# Designing an antibody Fv against a HicA family toxin

Target sequence: MKRLSGKDMCRALERKGWRFARIKSSHHIYISPDGLRSVPVPVHGNKTLPIGTQRVFMRQTGLSTADL

Starting Fv: VH: EVKLEESGAELVRPGASVTLSCAASGYTFTSYDMHWVKQPPVGGLEWIGTLNPYYGTAAYNQNFKGRATLTADKSSSTAYMELRSLTSEDSAVYYCTRLDLDVEDDEIVRYLDYWGQGTSVTVSS VL: DIQMTQSPSSLSASLGGKVTITCQSSQDIYKNLGWYQHKPGKGPRLLIHYASRLEPDIPSRFSGSGSGRDYSFSISNLEPEDTATYYCLQGYSYPFTFGAGTKLELK

Co-folded model of the target and the binder:
């Protein structure tokens, strides 16, 4: 599975119609296209997300490996 | 100190509308979603909906869609809920509450961390 | 929608004793489960988030555990101030849903 930074995750979410809402500390908050979910993407420069965190974000947002 | 200060009790007639307010202080208003919860006199708590105060967008429990409208005024850090076409079933205490988001054990975590004191709405003929 | 089944609906217990309340979700909520205390005339108070994380200033006699669909909440060394209604809430997906509540009375 391609490993993403927080910045990469944000770009992947944007390509799938998620919208940036706000920043809270290091978390970039994104809202789903239907407005039903918000997710707090940790952004620490170009640092790669822990693999477990990336898998959780994919489960919660519906991103597939093809979307990476 | 985070505070959510709700508007005062309302006595209204069936068919009318009411607008409840929730004034936030002690944090950056646009950084947290605001939620609303109903407590009827009998029964438990029911989630009404969520408001993104940054964009002013909202999502609703299907049970309230079309009758509830959530809005915000960024300049006064105040969230609002309008309820329309009131019936006796709308008599309840209504809470505003703040959503916090975090990542714990790699999991996305959502919880309602601060609550207002509640606004009582009584609908009577 | 995710259904939350909370048991029991009411409890009566002695000071100094222990009680346990359970919530079962209709699907995995990945520990997105909070426990709230609610007293008449006040807003609910968050006690525990993420199934087991105690909020600041909440006494350690409150505890929570669980994963998947099955969650528990306990109060030990019961005190008179613990008389309240307790709710679980799933925060995994909208609509957020509460358990039906548990009224706790102390003898």
């Amino acid at each position: 599975m391609k490993r993403l930074s927080g910045k990469d995750m944000c770009r992947a979410l944007e390509r799938k119609g998620w919208r940036f809402a706000r920043i809270k500390s290091s978390h970039h908050i994104y809202i789903s296209p239907d407005g039903l979910r918000s997710v707090p993407v940790p952004v620490h420069g170009n640092k790669t997300l822990p693999i477990g965190t990336q898998r959780v974000f994919m489960r919660q947002t519906g991103l597939s490996t093809a979307d990476l | 100190e985070v505070k959510l200060e709700e508007s005062g009790a309302e006595l209204v007639r069936p068919g009318a509308s009411v607008t409840l307010s929730c004034a936030a202080s002690g944090y950056t208003f646009t950084s947290y979603d605001m939620h609303w919860v109903k407590q009827p006199p009998v029964g438990g708590l029911e989630w009404i909906g969520t408001l993104n105060p940054y964009y002013g967008t909202a999502a609703y429990n299907q049970n309230f869609k079309g009758r509830a409208t959530l809005t915000a005024d960024k300049s006064s850090s105040t969230a609002y809920m309008e309820l329309r076409s009131l019936t006796s079933e709308d008599s309840a205490v209504y809470y505003c509450t703040r959503l916090d988001l975090d990542v714990e054990d790699d999991e996305i975590v959502r919880y309602l961390d601060y609550w207002g004191q509640g606004t009582s709405v009584t609908v009577s003929s | 929608d995710i259904q939350m089944t909370q048991s029991p609906s009411s409890l009566s217990a002695s000071l100094g004793g222990k009680v346990t309340i359970t919530c079962q979700s209709s699907q995995d909520i990945y520990k997105n489960l909070g426990w709230y205390q609610h007293k008449p005339g006040k807003g609910p108070r968050l006690l525990i988030h993420y199934a087991s994380r105690l909020e600041p200033d909440i006494p350690s006699r409150f505890s929570g555990s669980g994963s998947g669909r099955d969650y528990s909440f306990s109060i030990s060394n019961l005190e008179p101030e613990d008389t309240a209604t307790y709710y679980c809430l799933q925060g995994y997906s909208y609509p957020f849903t509460f358990g039906a509540g548990t009224k706790l009375e102390l003898k």

The target is a HicA family toxin of a type II toxin-antitoxin system from Planctomycetota. The site spans strands bearing Arg22, Lys24, Ile29 and Ser38 to Pro40, a loop containing Leu36, and a helix carrying Thr53, Val56, Phe57 and Gln60. In the starting Fv, CDR-H3 reaches across the strands to the helix, with CDR-H1, CDR-H2 and VL alongside.

All structures and binding effects here are computational predictions, with no experimental measurements behind them. Numbering is sequential along each chain, and binder residues are marked VH or VL. Each candidate is made from the baseline, the best design so far, and compared with it.

## CDR-H3 and its neighbours on the strands

What happens when VH Y32W is paired with VH L101W?

Result: Predicted binding is much weaker, and the starting Fv remains the baseline. VH Leu101 originally rests against target Ile29, Ser38 and Pro40 and hydrogen-bonds through its backbone to Lys24, while VH Tyr32 only grazes target Arg22 and Lys24. The candidate cannot be placed reliably. Tryptophan may be too bulky, but the two edits cannot be judged separately.

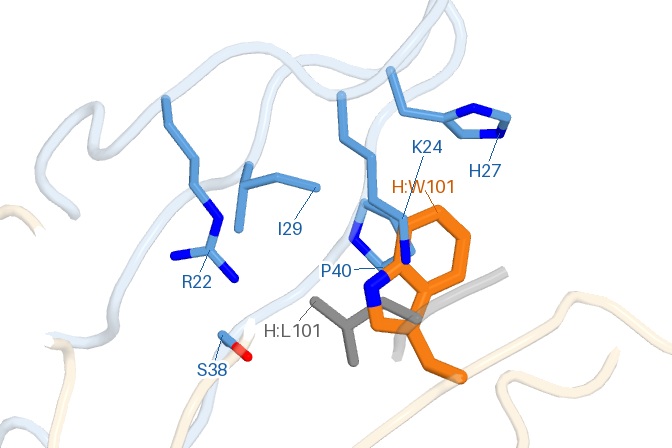
VH L101W near target Lys24, Ile29, Ser38 and Pro40, with the old side chain gray, the new one orange and target residues blue. These views use one predicted model apiece and draw its polar contacts as dashes; only those that persist from model to model count as bonds in the text.

How does VH R110G affect the interface?

Result: The modelled interface deteriorates sharply, so the edit is dropped. VH Arg110 hydrogen-bonds to the target's Ser38 backbone and to Gln60, linking strand and helix. Glycine has no side chain to do this and may also loosen the loop, which could explain why no dependable pose emerges.

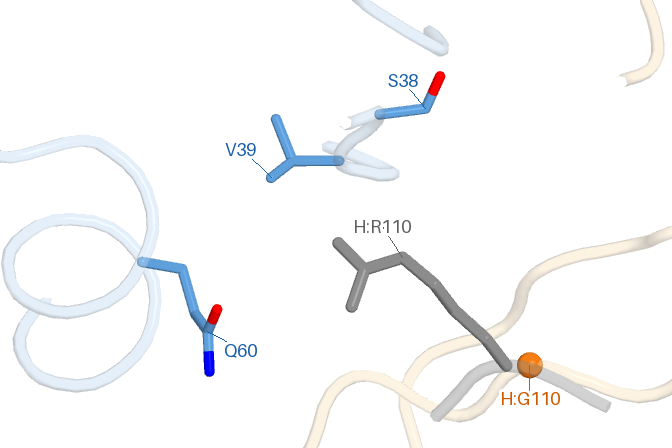
VH R110G beside target Ser38, Val39 and Gln60.

What do VH Y54D and VL Y30K do together?

Result: Predicted affinity is lower, and neither edit is kept. VH Tyr54 only brushes target Ala21, whereas the aspartate forms a salt bridge with target Arg19. VL Tyr30 lies against target Arg59, but the lysine, positive like that arginine, finds no stable partner. Other contacts rearrange, and VH Asp33 loses its hydrogen bond to target Ser38. A new salt bridge does not guarantee a net gain.

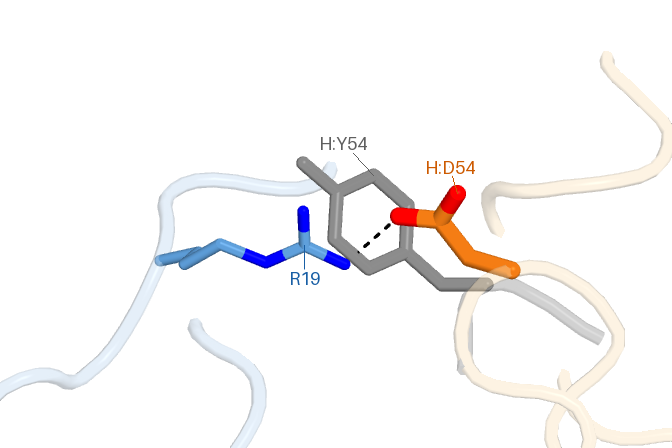
VH Y54D beside target Arg19, with the old binder overlaid on the new pose.

What is the effect of VH L101F?

Result: The edit is predicted to be strongly deleterious, and the baseline stays. Leucine fits against target Ile29, Ser38 and Pro40, but phenylalanine yields no trustworthy complex. Both are hydrophobic, so the size and rigidity of the ring are the likely difficulty.

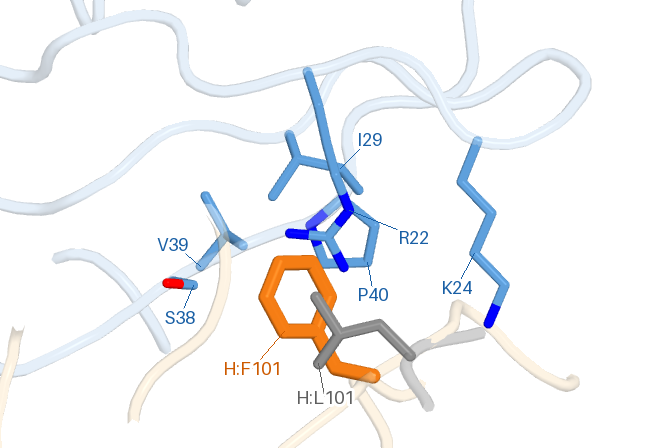
VH L101F among target Ile29, Ser38, Val39 and Pro40.

## The helix face and the surrounding loops

How does a candidate with VH Y55S and VH I108Y fare?

Result: Predicted binding is greatly reduced, and both edits are discarded. In the baseline, VH Tyr55 leans on target Phe20 and hydrogen-bonds to its backbone. VH Ile108 nestles among target Val39, Pro40, Val56, Phe57 and Gln60, a largely hydrophobic pocket between strand and helix. The candidate's placement is uncertain; losing one ring, crowding the pocket with another, or both could be responsible.

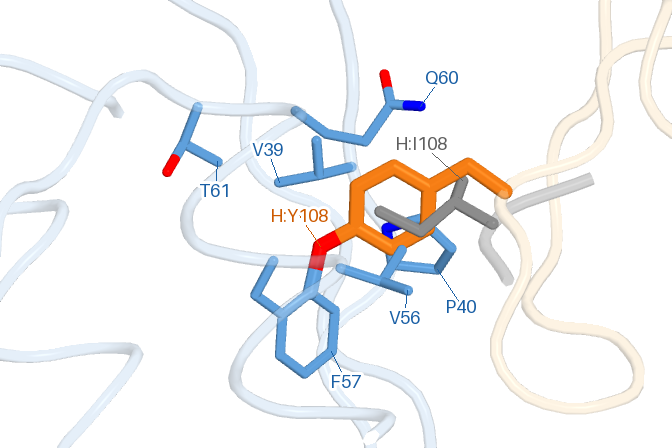
VH I108Y among target Val39, Pro40, Val56, Phe57 and Gln60.

What follows from VH T57S with VH I108L?

Result: The modelled interface deteriorates, leaving the baseline as it is. VH Thr57 scarcely reaches target Arg19, while the serine hydrogen-bonds to the target's Gly35 backbone. VH Leu108 retains target Pro40 and Gln60 but loses Val39, Val56 and Phe57, and hydrogen bonds from VH Tyr55 and VH Glu107 also disappear. Isoleucine's branching may suit the pocket better, though the paired edit prevents a firm conclusion.

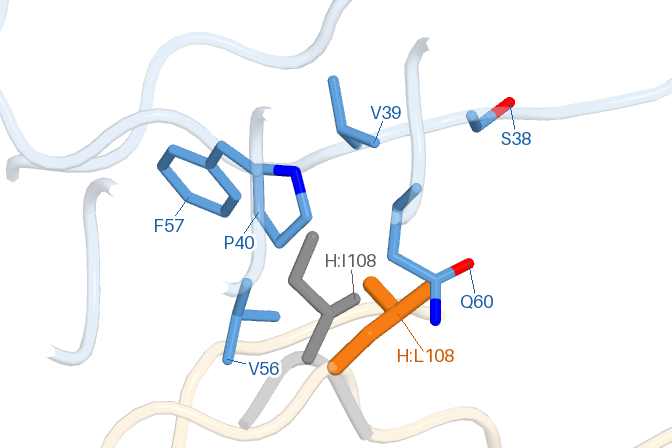
VH I108L with target Val39, Pro40, Val56, Phe57 and Gln60.

What does VH D106Y change?

Result: Predicted binding is essentially unchanged, and the baseline keeps aspartate. VH Asp106 sits against target Gly52 and Thr53 and hydrogen-bonds to the latter. Tyrosine gives up that bond but extends the packing to target Pro50, apparently an even trade.

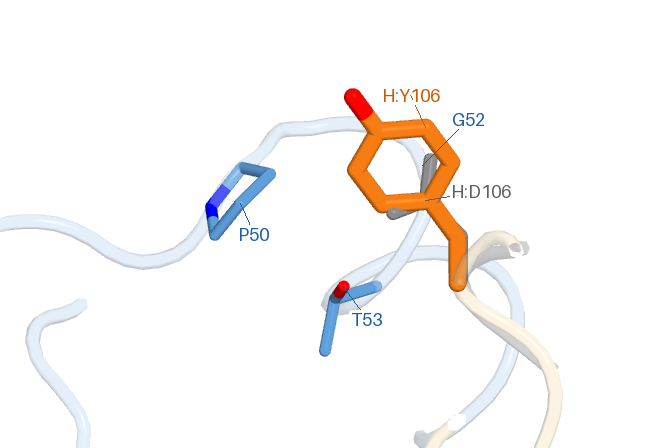
VH D106Y next to target Pro50, Gly52 and Thr53.

How does the Fv respond to VH Y32H plus VL N32K?

Result: Predicted affinity is far lower, so the pair is set aside. VH Tyr32 makes only glancing contact with target Arg22 and Lys24, VL Asn32 has no consistent partner, and the candidate has no reliable pose. The contacts do not explain so large a loss, although added positive charge may be unwelcome near this basic site.

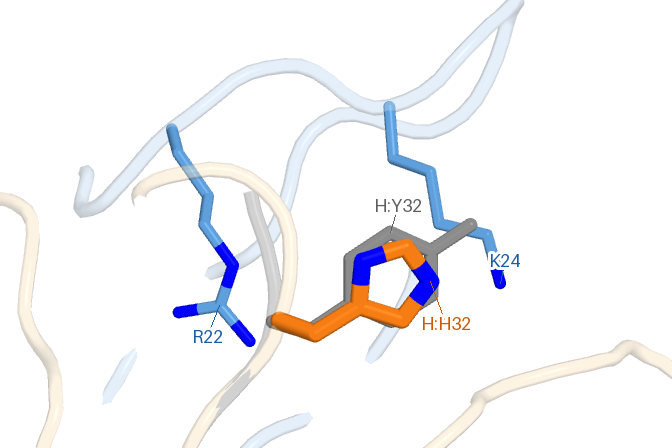
VH Y32H near target Arg22 and Lys24, with the candidate overlaid on the earlier design's pose.

What comes of VH I108P?

Result: Predicted binding is weaker, and isoleucine stays. Proline still meets target Pro40, Val56, Phe57 and Gln60 but no longer reaches Val39. Among other shifts, VH Tyr111 gains a hydrogen bond to target Lys24 and VH Val103 leaves target Pro42. The compact ring probably fills the pocket less well and may alter the loop's backbone.

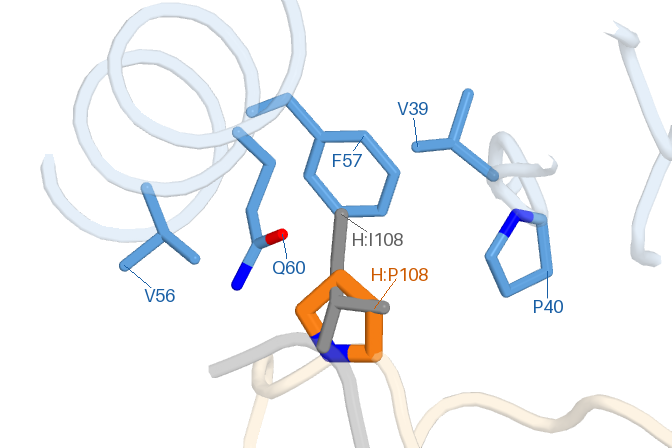
VH I108P amid target Val39, Pro40, Val56, Phe57 and Gln60.

What does VH I108Y do by itself?

Result: This candidate is predicted to be severely deleterious and is not retained. The pocket contacts of isoleucine give way to a complex that cannot be modelled with confidence, suggesting that a large ring with a polar tip does not fit. This edit suffices for a large loss without VH Y55S, whose own effect remains unknown.

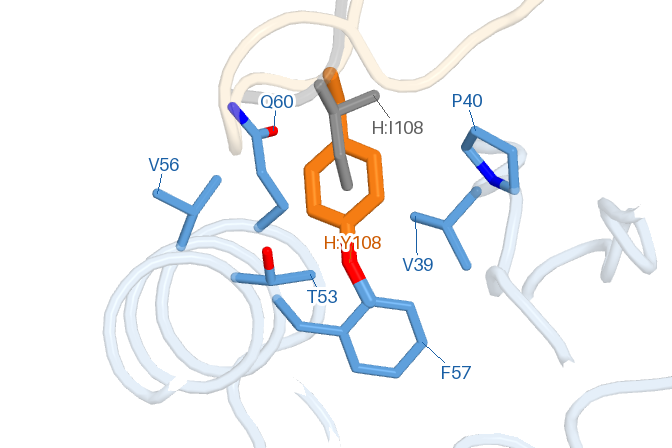
VH I108Y with target Val39, Pro40, Thr53, Val56, Phe57 and Gln60.

## The strands around Arg22 and Ile31

How does VH S31D fare?

Result: Predicted binding is improved, and the edit enters the baseline. VH Asp31 keeps serine's backbone hydrogen bond to target Arg22 and also presses against that residue. VH Tyr55 gains contact with target Ile31 and VH Glu107 with target Val56, although VH Leu101 loses its links to target Lys24 and Ile29. The larger polar side chain may engage this basic strand more fully, but it forms no salt bridge.

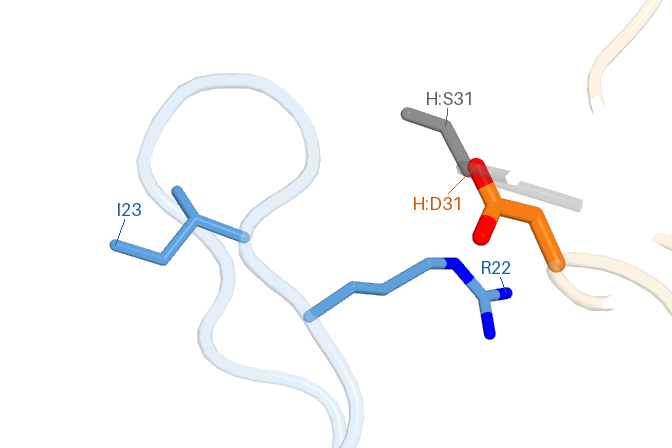
VH S31D beside target Arg22 and Ile23.

What happens with VH A59I?

Result: Predicted affinity is higher, so the baseline now carries VH S31D and VH A59I. In CDR-H2, alanine touches target Leu36, whereas isoleucine reaches target Ile31, plausibly a better hydrophobic match. VH Leu101 regains target Ile29, VH Asp31 meets target Lys24 and VL Tyr92 meets target Arg37. VH Tyr55 and VH Glu107 lose some packing, so the effect may reflect a wider adjustment.

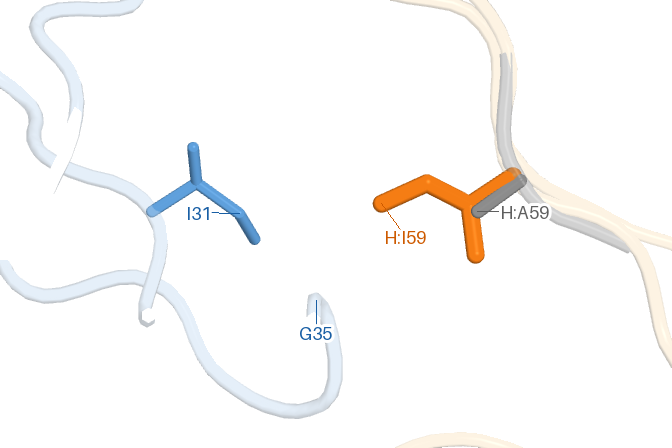
VH A59I near target Ile31 and Gly35, with the old binder overlaid on the new pose.

What is the combined effect of VH Y55D and VL Y92R?

Result: The modelled interface deteriorates greatly, and neither edit goes forward. In the current baseline, VH Tyr55 covers target Phe20 and Ala21, and VL Tyr92 lies against target Arg37 and Gln60. No convincing pose is found with charged residues in their place. Lost aromatic packing or repulsion between arginines could contribute, but neither edit is tested alone.

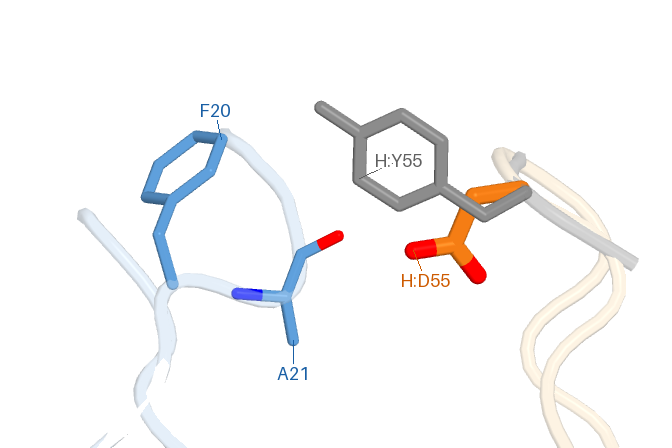
VH Y55D near target Phe20 and Ala21, with the candidate overlaid on the earlier design's pose.

How does VH L101F behave in this baseline?

Result: Predicted binding is again much weaker, and leucine is retained. Its contacts with target Ile29, Ser38 and Pro40 are replaced by an unreliable placement. The same outcome in two backgrounds supports a local limit on size or shape.

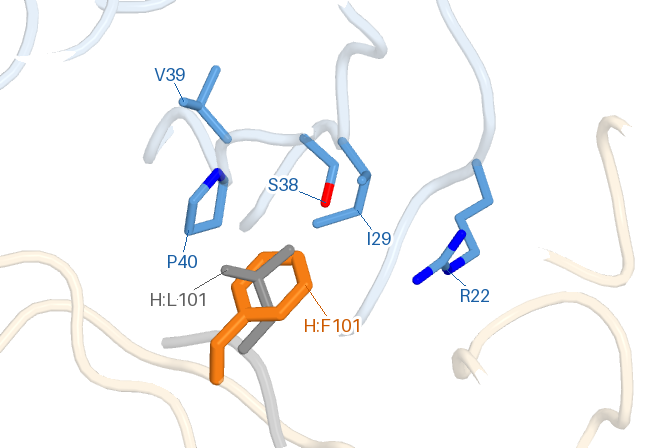
VH L101F beside target Arg22, Ile29, Ser38 and Pro40.

What follows from VH D33N?

Result: Predicted affinity is far lower, and the baseline holds. VH Asp33 forms a salt bridge with target Arg22, while asparagine, similar in shape but uncharged, makes no lasting target contact. The pose shifts, bringing some new contacts but separating VH Asp31 and VH Tyr32 from target Lys24. The charge pair appears to hold CDR-H1 in position.

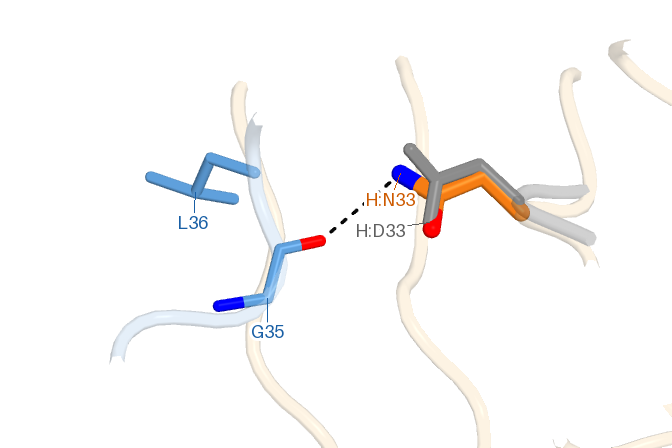
VH D33N with target Gly35 and Leu36, the old binder overlaid on the new pose.

What does VH L101Q do?

Result: Predicted binding is reduced, so the edit is left behind. Glutamine keeps contact with target Pro40 and hydrogen-bonds to Ser38, but lacks leucine's packing against Ile29. The loss is milder than with phenylalanine, suggesting that a flexible polar chain fits here but complements the hydrophobic surface less well than leucine.

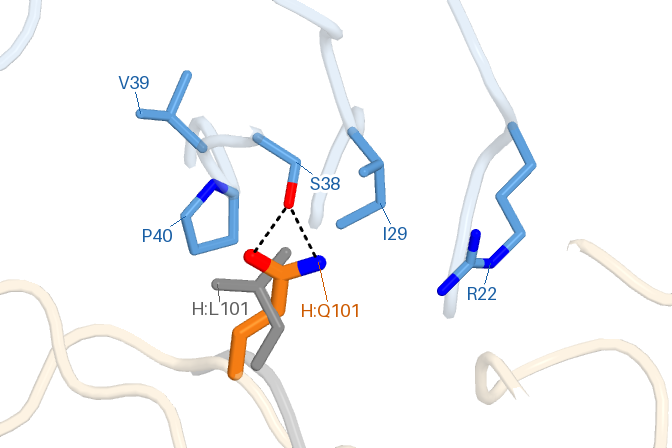
VH L101Q among target Ile29, Ser38, Val39 and Pro40.

What happens when VH D31Q accompanies VH Y54E?

Result: Predicted binding is stronger, and both edits join the baseline. Like the aspartate, VH Gln31 contacts target Lys24 and hydrogen-bonds through its backbone to Arg22. VH Glu54 lies against target Arg22, as the tyrosine does. The new interactions arise in CDR-H3, where target Lys24 gains a salt bridge with VH Asp102 and a hydrogen bond to the VH Leu101 backbone. Glutamate may suit the basic surroundings, but neither edit can be credited alone.

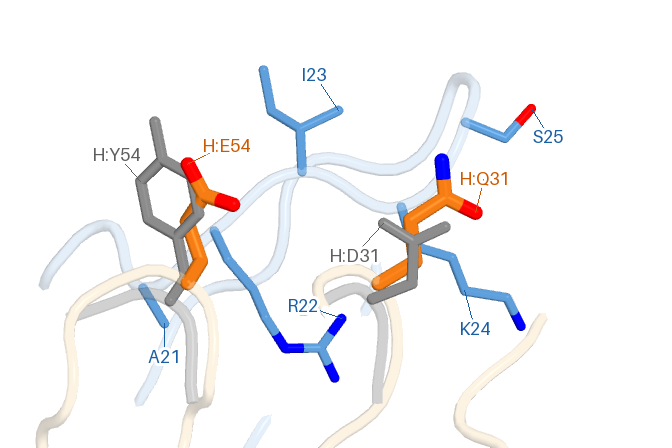
VH D31Q and VH Y54E alongside target Ala21, Arg22, Ile23, Lys24 and Ser25.

## The whole interface

The best design overall carries VH S31Q, VH Y54E and VH A59I relative to the start. Its predicted binding is much stronger than that of the starting Fv, though the interface is modelled with only moderate confidence.

Final Fv: VH: EVKLEESGAELVRPGASVTLSCAASGYTFTQYDMHWVKQPPVGGLEWIGTLNPEYGTAIYNQNFKGRATLTADKSSSTAYMELRSLTSEDSAVYYCTRLDLDVEDDEIVRYLDYWGQGTSVTVSS VL: DIQMTQSPSSLSASLGGKVTITCQSSQDIYKNLGWYQHKPGKGPRLLIHYASRLEPDIPSRFSGSGSGRDYSFSISNLEPEDTATYYCLQGYSYPFTFGAGTKLELK

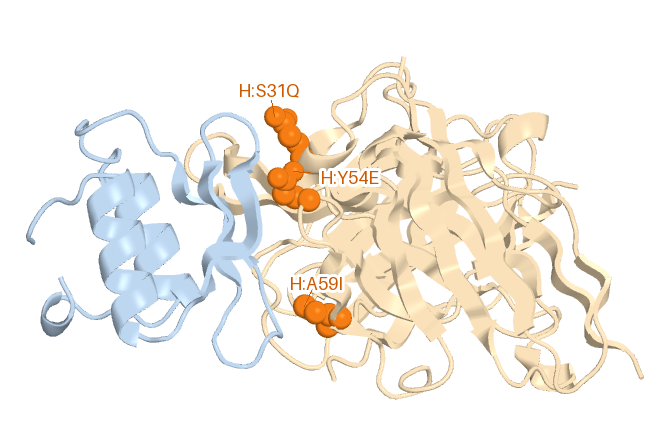
The final complex, with the target pale blue, the binder pale orange and side chains that differ from the start as orange spheres.

The predictions favor a binder that combines acidic partners for the basic strand with closely fitting aliphatic side chains. VH Asp33 pairs with target Arg22, and its charge appears essential. VH Asp100 and VH Asp102 pair with target Lys24, though neither is tested by an edit. VH Leu101 covers target Ile29 and Pro40, VH Ile108 fills the pocket beside the helix, and VH Arg110 provides hydrogen bonds spanning strand and helix.

Around this core, the predictions favor isoleucine at VH 59 against target Ile31 and a polar residue larger than serine at VH 31, with glutamine supported only alongside VH Glu54. VH 106 accepts either aspartate or tyrosine. They argue against aromatic rings at VH 101 or VH 108, glutamine at VH 101, proline at VH 108, neutralizing VH Asp33 and removing the side chain of VH Arg110. The tyrosines at VH 32, VH 55, VL 30 and VL 92 also seem worth keeping, although that evidence comes only from paired edits.